# Side-chain questions for one helical minibinder

The target is NlpE N-terminal domain-containing protein, from Bacteroidota.

Target sequence: MKAFFTILILISSMTVFSQVDKSAGDYLRTLKTDNGDLIEYKLTLNEDGTFIFHSYSNIKQAVPPETNTYGKGKWTVENNVISFFADKQKDIDKKNTLDFTNSKARFITKNPRNKTDQIIKTRLQFLQSDIFWMARIEMFKI

Starting binder sequence, an 89-residue minibinder: NNEEDDEKLLEEALRMQEILKKIMEVLDMFVAELKKQLKDVGDPNSPEGKELKKQIFALLFAEHYIAQIGMKLQKIINELEKKKEERAQ

A model of the two together, with the target as the first chain:
């Protein structure tokens, strides 16, 4: 009886680790205009459950033209939905001003059983965020 | 009075953030509609498809420009909330 429950716990833990392994990595979103303005979002999901977000902008008529904005904290994954959390005391400071708590993103990748020639890019699709401009953002794994 | 001025500035910043959020929601609706039209065109490389892509890109850039404003606003909000918390101690 005890061995059966131990095996179930181990199997459940292995499925969680598999989702973390598949989801971890670097994700990018880039917009560049014809006149050379650039906005670039990078999100790094580390296997240890931490994340770093970086927004770089170079908008020539802005003051200053180059800006950098950051966020950090922890992430978890369940059923291909990534949930973000930031501790206000540890994760929010003068550098890391973005609070990703209550942000959720769907991890989307090609199902290995899908034998079609359909191109499915591995990506994150944000579903919600208290950061009003993140709520529907899509970012591609690089 | 600096405390009263800081609280009025925080209230204005939060109101501005709410306005930007509503503008973003409207832009998202336009982007979603144009993407639906692009799907219905069939050939995204047709003249109609290319025009829809240009319109979508222009809206996406406008959204990210608003996001840059939101980032600056959030820095102001964070600073004012920290001052308010320090005064409450």
């Amino acid at each position: 009886m005890k061995a059966f429950f131990t095996i179930l716990i181990l199997i459940s833990s292995m499925t969680v680790f598999s989702q973390v392994d598949k989801s971890a990595g670097d994700y990018l979103r880039t917009l560049k205009t014809d006149n050379g303005d650039l906005i670039e979002y990078k999100l790094t999901l580390n296997e240890d459950g931490t994340f770093i977000f970086h927004s770089y902008s170079n908008i020539k008529q802005a003051v200053p033209p180059e800006t950098n904005t950051y966020g950090k904290g922890k992430w978890t994954v369940e059923n291909n939905v990534i949930s973000f959390f930031a501790d206000k005391q540890k994760d929010i400071d003068k550098k890391n001003t973005l609070d990703f708590t209550n942000s959720k993103a769907r991890f989307i990748t090609k199902n290995p059983r899908n034998k079609t020639d359909q191109i499915i890019k591995t990506r994150l699709q944000f579903l919600q965020s208290d950061i009003f401009w993140m709520a529907r953002i899509e970012m591609f794994k690089i | 009075n600096n405390e009263e001025d800081d609280e009025k500035l925080l209230e204005e910043a939060l109101r501005m953030q709410e306005i930007l959020k509503k503008i973003m929601e409207v832009l998202d609706m336009f982007v979603a509609e144009l993407k639906k039209q692009l799907k219905d065109v069939g050939d995204p490389n047709s003249p109609e498809g290319k025009e829809l892509k240009k319109q979508i890109f222009a809206l996406l850039f406008a959204e990210h420009y608003i996001a840059q404003i939101g980032m600056k606003l959030q820095k102001i909000i964070n600073e004012l909330e920290k001052k308010k918390e320090e005064r409450a101690q």

Every structure and every outcome below is computed; nobody has measured binding here, so read each effect as a prediction.

1. Does the variant carrying p.Asp28Gln, p.Phe61His, p.Gly70Asp and p.Gln74Asn hold on to the target more tightly? In the starting design, which is the first working design, Asp28 lies on the binder's first helix against the target's Arg136. The other three are on the second helix: Phe61 rests on target Thr33, Asp37 and Ile39, Gly70 grazes Phe132 and Trp133, and Gln74 only just reaches Thr97.
Result: Seemingly not; its predicted grip stays similar, and the starting design remains the working design. His61 now meets target Leu31 and Thr33 but loses Asp37 and Ile39. Asp70 gains a hydrogen bond to Trp133 and contact with Phe132, while Gln28 has only marginal contacts and the binder's Gln17 loses Phe132. Gains and losses may offset each other, but four mutations made together cannot be separated.

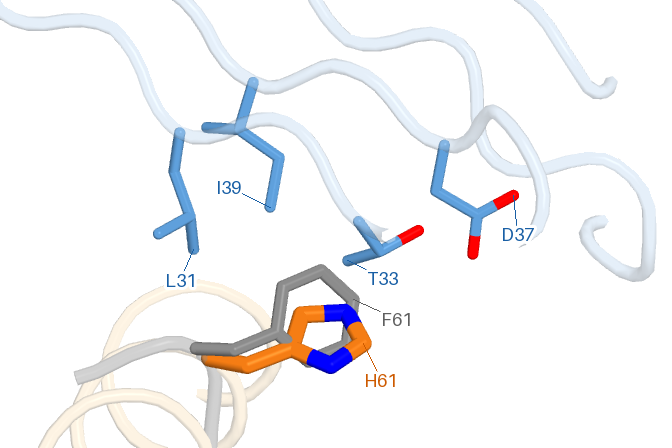
Close-up of p.Phe61His, with the old side chain in gray, the new one in orange, and target residues Leu31, Thr33, Asp37 and Ile39 in blue. Here and below, any dashes link polar atoms that lie close in one sampled model; a bond that most other predictions lack is treated as absent in the text.

2. What consequence would you predict for target engagement from p.Ile66Val? Ile66 is on the binder's second helix, where it sits against the target's Phe132.
Result: Probably no change in engagement, so the mutation is not carried forward. Val66 still touches Phe132. Elsewhere, the binder's Phe61 picks up target Ile59 and its Gln68 loses a hydrogen bond to Ser57. Valine is only slightly smaller than isoleucine and just as greasy, which likely explains why so little changes.

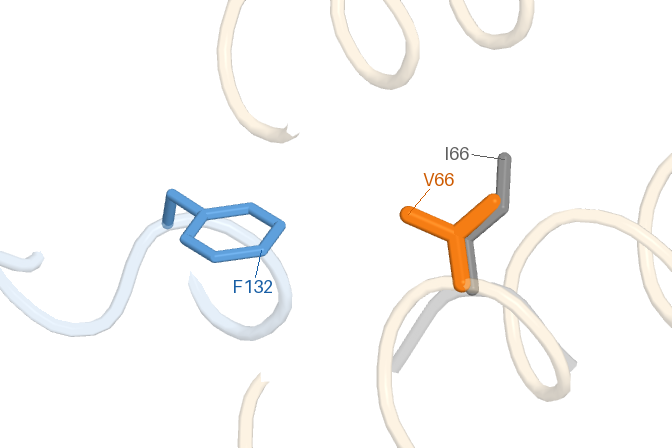
Close-up of p.Ile66Val beside the target's Phe132.

3. Could p.Lys21Gln, p.Met24Arg, p.His64Asn and p.Ile66Val together boost the binder's predicted affinity for the target? On the first helix, Lys21 touches target Phe132 and Met24 touches Phe132 and Trp133. On the second, Ile66 also meets Phe132, while His64 hydrogen-bonds to target Arg29 and Tyr41 and lies against Leu31 and Ile39.
Result: No, predicted binding likely stays level, and the working design is unchanged. Arg24 keeps both aromatic neighbors and hydrogen-bonds to the backbone of Phe132, Trp133 and Ala135. Gln21 and Val66 stay on Phe132. Asn64 keeps Tyr41, Leu31 and Ile39 but loses Arg29. The new bonds from Arg24 may compensate for that loss, though the combination does not prove it.

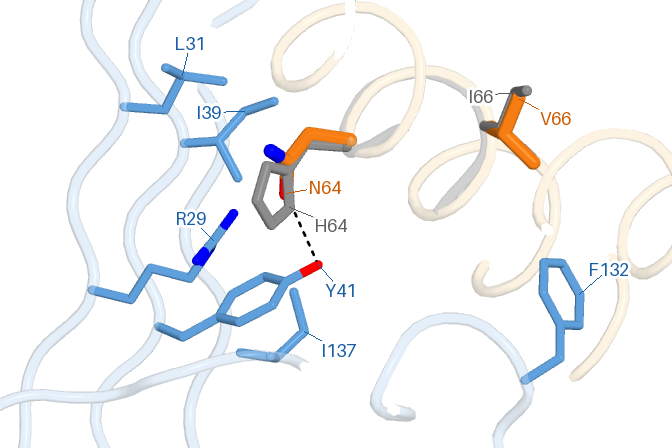
Close-up of p.His64Asn and p.Ile66Val, with target residues Arg29, Leu31, Ile39, Tyr41, Phe132 and Ile137.

4. What is the expected binding outcome of p.His64Asp? This is the same second-helix histidine, hydrogen-bonded to the target's Arg29 and Tyr41 and in contact with Leu31 and Ile39.
Result: Probably improved binding, and the Asp64 variant becomes the working design. Asp64 forms a salt bridge with target Arg29, keeps the hydrogen bond to Tyr41, and still touches Leu31 and Ile39. Nearby, the binder's Gln68 gains Ile39 and a hydrogen bond to Ser55, and its Lys75 gains one to the backbone of Asn68. A negative charge facing the positive Arg29 is a likely contributor.

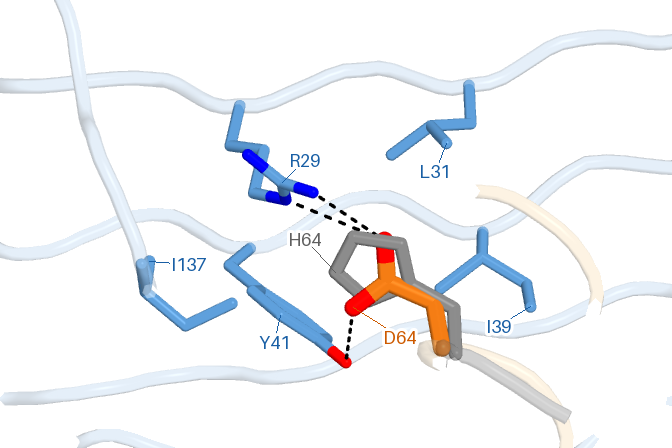
Close-up of p.His64Asp, with target residues Arg29, Leu31, Ile39, Tyr41 and Ile137.

5. Does the variant with p.Lys21Trp, p.Asp64Val, p.Lys75His and p.Glu79Ser hold on to the target more tightly? In the working design, Lys21 touches target Phe132, and Asp64 has the Arg29 salt bridge and the Tyr41 hydrogen bond. Lys75 bonds to the backbone of Asn68 and lies along Thr69 and Thr97. Glu79, also on the second helix, has no steady target contact.
Result: Seemingly not; its predicted grip loosens greatly, and none of the four is kept. Trp21 spreads over target Ser129, Asp130 and Phe132, but Val64 retains only Leu31 and Ile39, and His75 has just a marginal contact with Thr97. Valine has no polar group to offer Arg29 or Tyr41, a plausible part of the drop, although the other changes may share the blame.

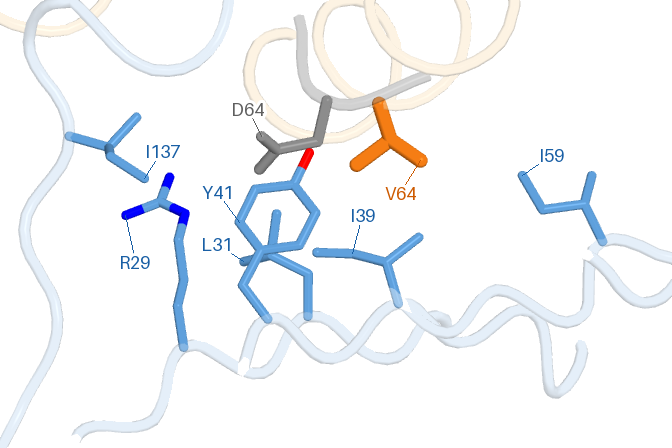
Close-up of p.Asp64Val, with target residues Arg29, Leu31, Ile39, Tyr41, Ile59 and Ile137.

6. What would you predict p.Phe57Leu does to target engagement? Phe57 is near the start of the binder's second helix and covers the target's Leu31, Lys32 and Thr33.
Result: Probably weaker engagement, so Phe57 stays. Leu57 makes no steady contact with the target, although the binder's Tyr65 gains a hydrogen bond to Asp37. Leucine is smaller and has no aromatic ring, and the lost contact surface is the likely reason.

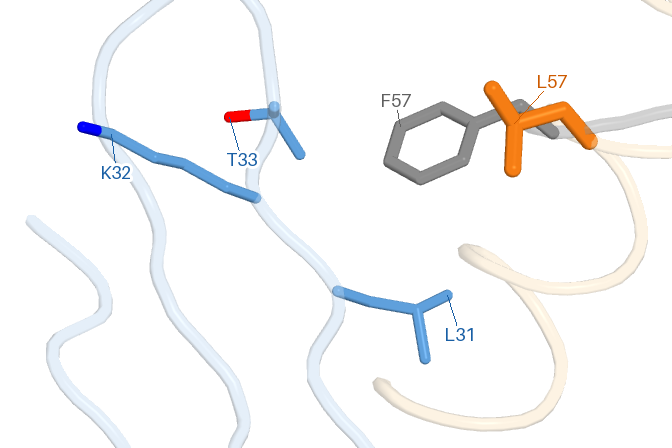
Close-up of p.Phe57Leu, with target residues Leu31, Lys32 and Thr33.

7. Could p.Met24Phe, p.Ala62Lys, p.Asp64His and p.Gly70Ser together boost the binder's predicted affinity for the target? Met24 lies against target Phe132, Trp133 and Arg136. Asp64 holds Arg29 and Tyr41, Gly70 grazes Trp133, and Ala62, on the second helix, has no steady target contact.
Result: Yes, the set is predicted to boost binding, and all four mutations enter the working design. Phe24 stays on target Phe132 and Trp133. His64 restores hydrogen bonds to Arg29 and Tyr41, with Leu31 and Ile39 alongside. Ser70 now touches Phe132, Lys62 still touches nothing steadily, and the binder's Gln68 gains a hydrogen bond to Thr67. An aromatic ring at 24 suits the target's aromatic pair, but the gain belongs to the set, not to any one member.

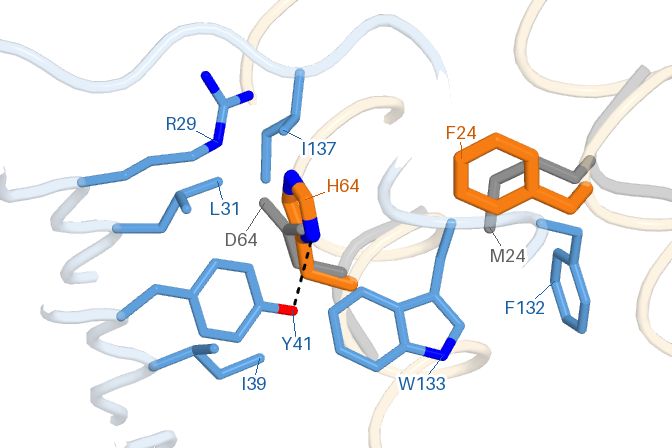
Close-up of p.Asp64His and p.Met24Phe, with target residues Arg29, Leu31, Ile39, Tyr41, Phe132, Trp133 and Ile137.

8. What is the expected binding outcome of p.Ala67Lys? Ala67 is a small residue in the middle of the binder's second helix, set against the target's Trp133.
Result: Probably much diminished binding, so Ala67 is retained. Lys67 actually gains contacts: hydrogen bonds to target Tyr41 and Ser55, plus contact with Tyr41 and Trp133. Yet the binder's Phe57 loses Leu31 and Lys32, and its Phe61 loses Leu31. A long, charged side chain probably fits poorly where alanine sat and disturbs the neighboring contacts.

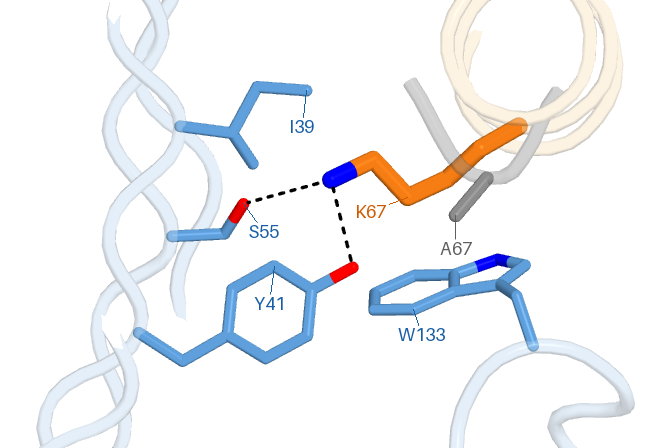
Close-up of p.Ala67Lys, with target residues Ile39, Tyr41, Ser55 and Trp133.

9. Does the p.Gln68Asn variant hold on to the target more tightly? Gln68, on the second helix, hydrogen-bonds to target Ser55, Ser57 and Thr67 and rests on Ile39 and Ser57.
Result: Seemingly not; its predicted grip stays similar, and Gln68 remains. Asn68 keeps the hydrogen bonds to Ser57 and Thr67 but loses the one to Ser55 and the contact with Ile39. Its side chain is shorter but equally polar, which probably accounts for the partial match.

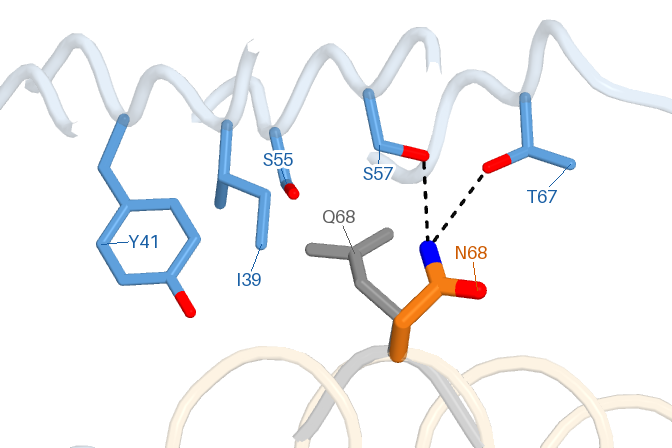
Close-up of p.Gln68Asn, with target residues Ile39, Tyr41, Ser55, Ser57 and Thr67.

10. What consequence would you predict for target engagement from p.Lys21Asn, p.Phe24Arg, p.Ala67Glu and p.Lys75Met in combination? Lys21 and Phe24 both touch target Phe132, with Phe24 also on Trp133. Ala67 sits against Trp133, and Lys75 bonds to the backbone of Asn68 beside Thr69 and Thr97.
Result: Probably far weaker engagement, and the working design stands. The model cannot place this variant reliably on the target, so no new contacts can be read. Putting charge at both 24 and 67, beside the target's aromatic residues, may be a factor, but the four effects cannot be divided.

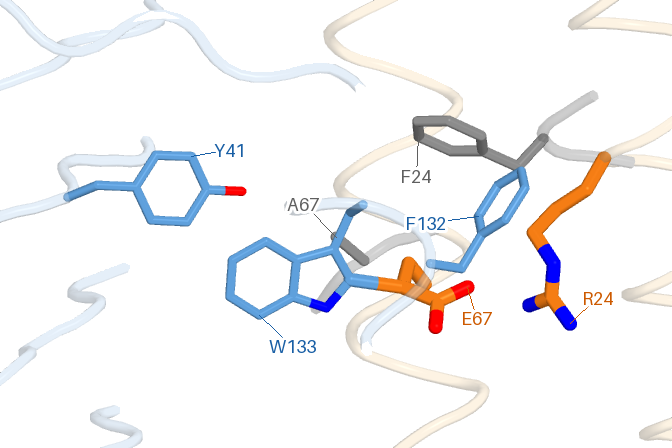
Close-up of p.Phe24Arg and p.Ala67Glu, with target residues Tyr41, Phe132 and Trp133.

11. Could p.Asp5Glu, p.Ala13Val, p.Lys35Glu and p.Phe57Leu together boost the binder's predicted affinity for the target? The first three are on the first helix without steady target contact. Phe57 covers target Leu31, Lys32 and Thr33.
Result: No, predicted binding likely stays level, and none is adopted. This time Leu57 does touch Leu31 and Thr33, and the binder's Leu60 also reaches Leu31. Its His64, however, loses the hydrogen bond to Arg29. The retained contacts may explain why leucine costs less here than it did alone in the earlier background; the companion mutations leave that open.

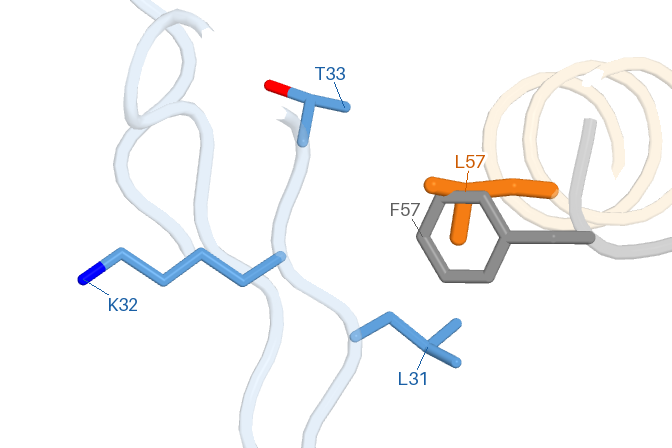
Close-up of p.Phe57Leu in the later background, with target residues Leu31, Lys32 and Thr33.

12. What is the expected binding outcome of p.Gln68Leu? Gln68 still has its three hydrogen bonds, to the target's Ser55, Ser57 and Thr67, and its contact with Ile39.
Result: Probably unchanged binding, so glutamine stays. Leu68 keeps Ile39 and Ser57 but gives up every hydrogen bond. Leucine's greasy contact with Ile39 may make up for the lost polar ones, which suggests that those bonds are not decisive.

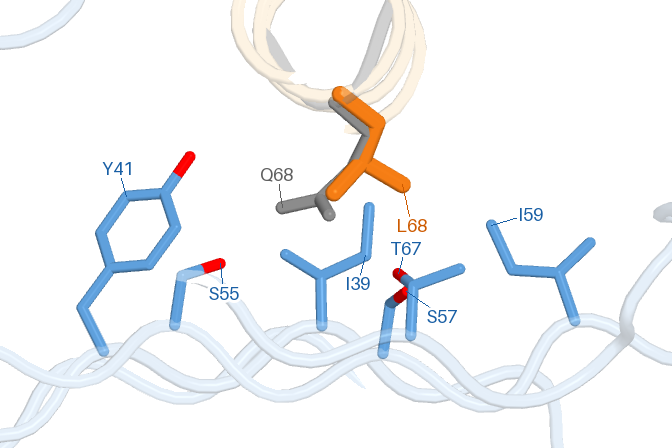
Close-up of p.Gln68Leu, with target residues Ile39, Tyr41, Ser55, Ser57, Ile59 and Thr67.

13. Does the p.Lys72Arg variant hold on to the target more tightly? Lys72, on the second helix, has only marginal contact with target Val63, Pro64 and Thr67.
Result: Seemingly not; its predicted grip stays similar, and Lys72 is kept. Arg72 hydrogen-bonds to the backbone of Val63 and Pro64. The positive charge is conserved, but the contacts alone do not show why the added bonds bring no predicted gain.

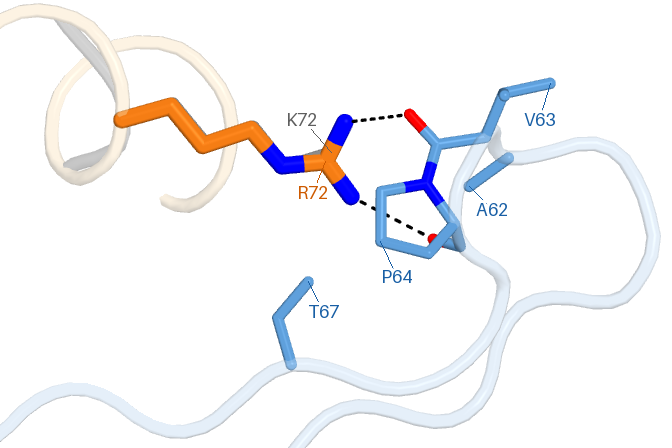
Close-up of p.Lys72Arg, with target residues Ala62, Val63, Pro64 and Thr67.

14. What would you predict p.Leu60Tyr, p.His64Tyr, p.Ala67Val and p.Met71Ile do together to target engagement? All four are on the second helix. Leu60 grazes target Arg29 and Leu31, His64 holds Arg29 and Tyr41, Ala67 meets Trp133, and Met71 touches Tyr41, Ser55, Thr69 and Trp133.
Result: Probably weaker engagement, so the working design does not change. Tyr64 moves to target Ile39, Ser57 and Ile59, with a hydrogen bond to Ser57, and gives up Arg29 and Tyr41. Tyr60 touches Leu31, Val67 stays on Trp133, and Ile71 loses Tyr41 and Ser55. The binder's Phe57 and Phe61 also lose contacts at Leu31. Added bulk along this helix may be shifting its neighbors, though no single mutation can be blamed.

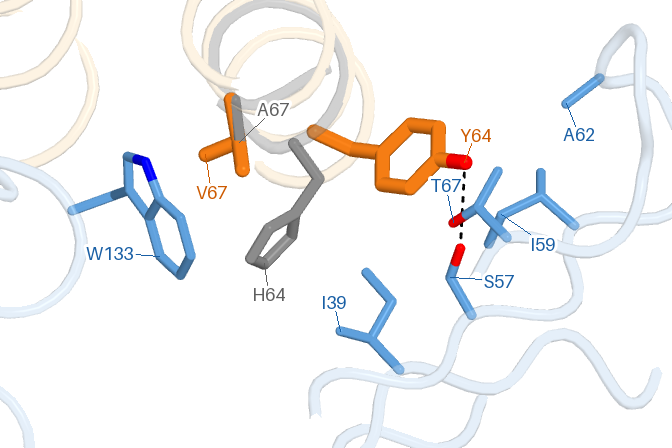
Close-up of p.His64Tyr and p.Ala67Val, with the old binder laid onto the new pose and target residues Ile39, Ser57, Ile59, Ala62, Thr67 and Trp133.

15. Could p.Leu20Lys, p.Lys21Tyr, p.Phe61Tyr and p.Lys75Glu together boost the binder's predicted affinity for the target? Leu20 and Lys21 both touch target Phe132. Phe61 covers Leu31, Thr33, Asp37 and Ile39, and Lys75 bonds to the backbone of Asn68 beside Thr69 and Thr97.
Result: No, the set is predicted to weaken binding, and it is dropped. Lys20 only grazes Phe132, while Tyr21 stays against it. Tyr61 keeps Thr33 and Ile39 but not Leu31 or Asp37, and Glu75 keeps only Thr97. Replacing greasy Leu20 with a charged residue beside Phe132 is one plausible cost among several.

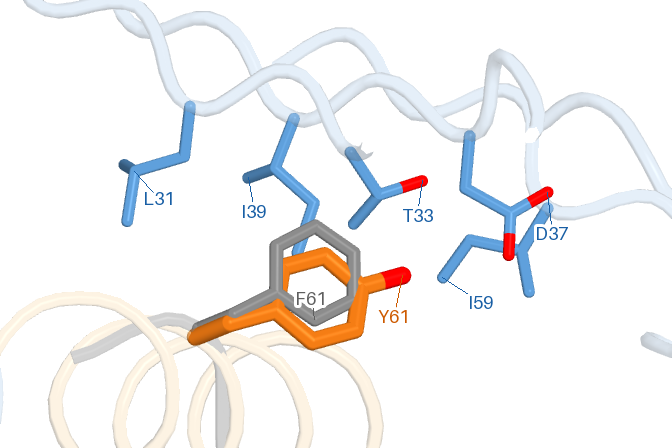
Close-up of p.Phe61Tyr, with target residues Leu31, Thr33, Asp37, Ile39 and Ile59.

16. What is the expected binding outcome of p.Asp28Phe, p.Phe61Trp, p.Lys75Arg and p.Glu81Arg? In the working design, Asp28 and Glu81 have no steady target contact. Phe61 and Lys75 keep the contacts described in the previous round.
Result: Probably unchanged binding, so the working design stays as it is. Phe28 reaches target Arg136. Trp61 keeps all of Phe61's contacts and adds Leu38 and Ile59. Arg75 keeps the bond to the Asn68 backbone and adds one to Thr69, while Arg81 touches nothing steadily. Large aromatic and positively charged replacements seem tolerated at 61 and 75, but the contacts do not explain why the extra ones add nothing.

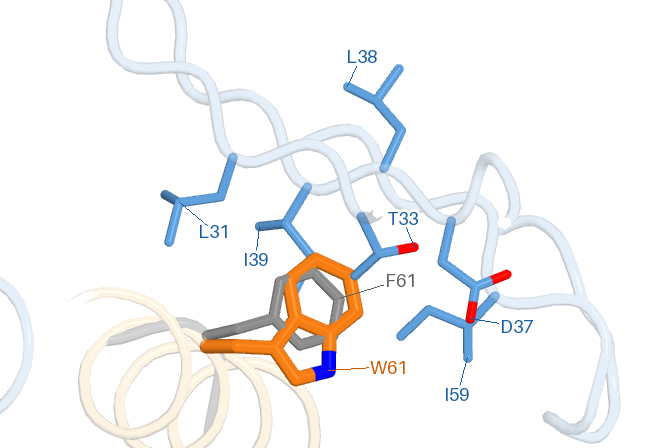
Close-up of p.Phe61Trp, with target residues Leu31, Thr33, Asp37, Leu38, Ile39 and Ile59.

The best design overall is the one adopted in round 7. It differs from the start by p.Met24Phe, p.Ala62Lys and p.Gly70Ser, with His64 back in place, and it is predicted to bind far better than the starting design.

Final binder sequence: NNEEDDEKLLEEALRMQEILKKIFEVLDMFVAELKKQLKDVGDPNSPEGKELKKQIFALLFKEHYIAQISMKLQKIINELEKKKEERAQ

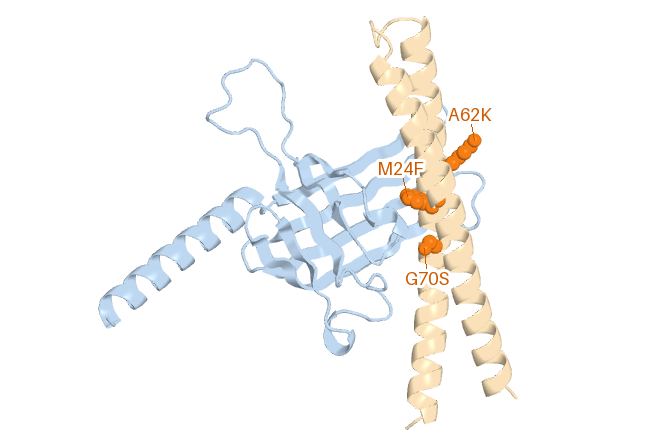
The whole final complex, with the target in pale blue, the binder in pale orange, and the side chains that differ from the start as orange spheres.

What does this target want from a binder? The predictions favor two helices that share the work. On the first, Leu20, Lys21 and Phe24 meet the target's Phe132, and Phe24 also meets Trp133. A greasy or aromatic residue looks suitable at 20 and 24, although arginine at 24 was tolerated in one early combination. On the second helix, Phe57 and Phe61 cover the strand residues around Leu31 and Thr33. Phenylalanine suits both, and tryptophan is tolerated at 61, but leucine at 57 ranged from harmful to neutral depending on its background.

Position 64 favors a side chain that can engage both Arg29 and Tyr41. Histidine and aspartate each do so in strong designs, so a negative charge helps in one background but is not essential. Valine and tyrosine there appeared only in weaker combinations. Position 67 should stay small: lysine alone is predicted to be very costly, and glutamate and valine both occur in losing sets. Position 75 seems to favor a positive charge that can reach the backbone of Asn68, since lysine and arginine both fit, while histidine, methionine and glutamate appeared only in weaker combinations.

Position 68 is forgiving, accepting glutamine, asparagine or leucine. The broader caution is that extra contacts do not guarantee a better prediction: Lys67 gained hydrogen bonds and still fared far worse, and Arg72 gained them for no predicted benefit. The predictions favor keeping the existing aromatic and small-residue contacts intact before adding new polar ones.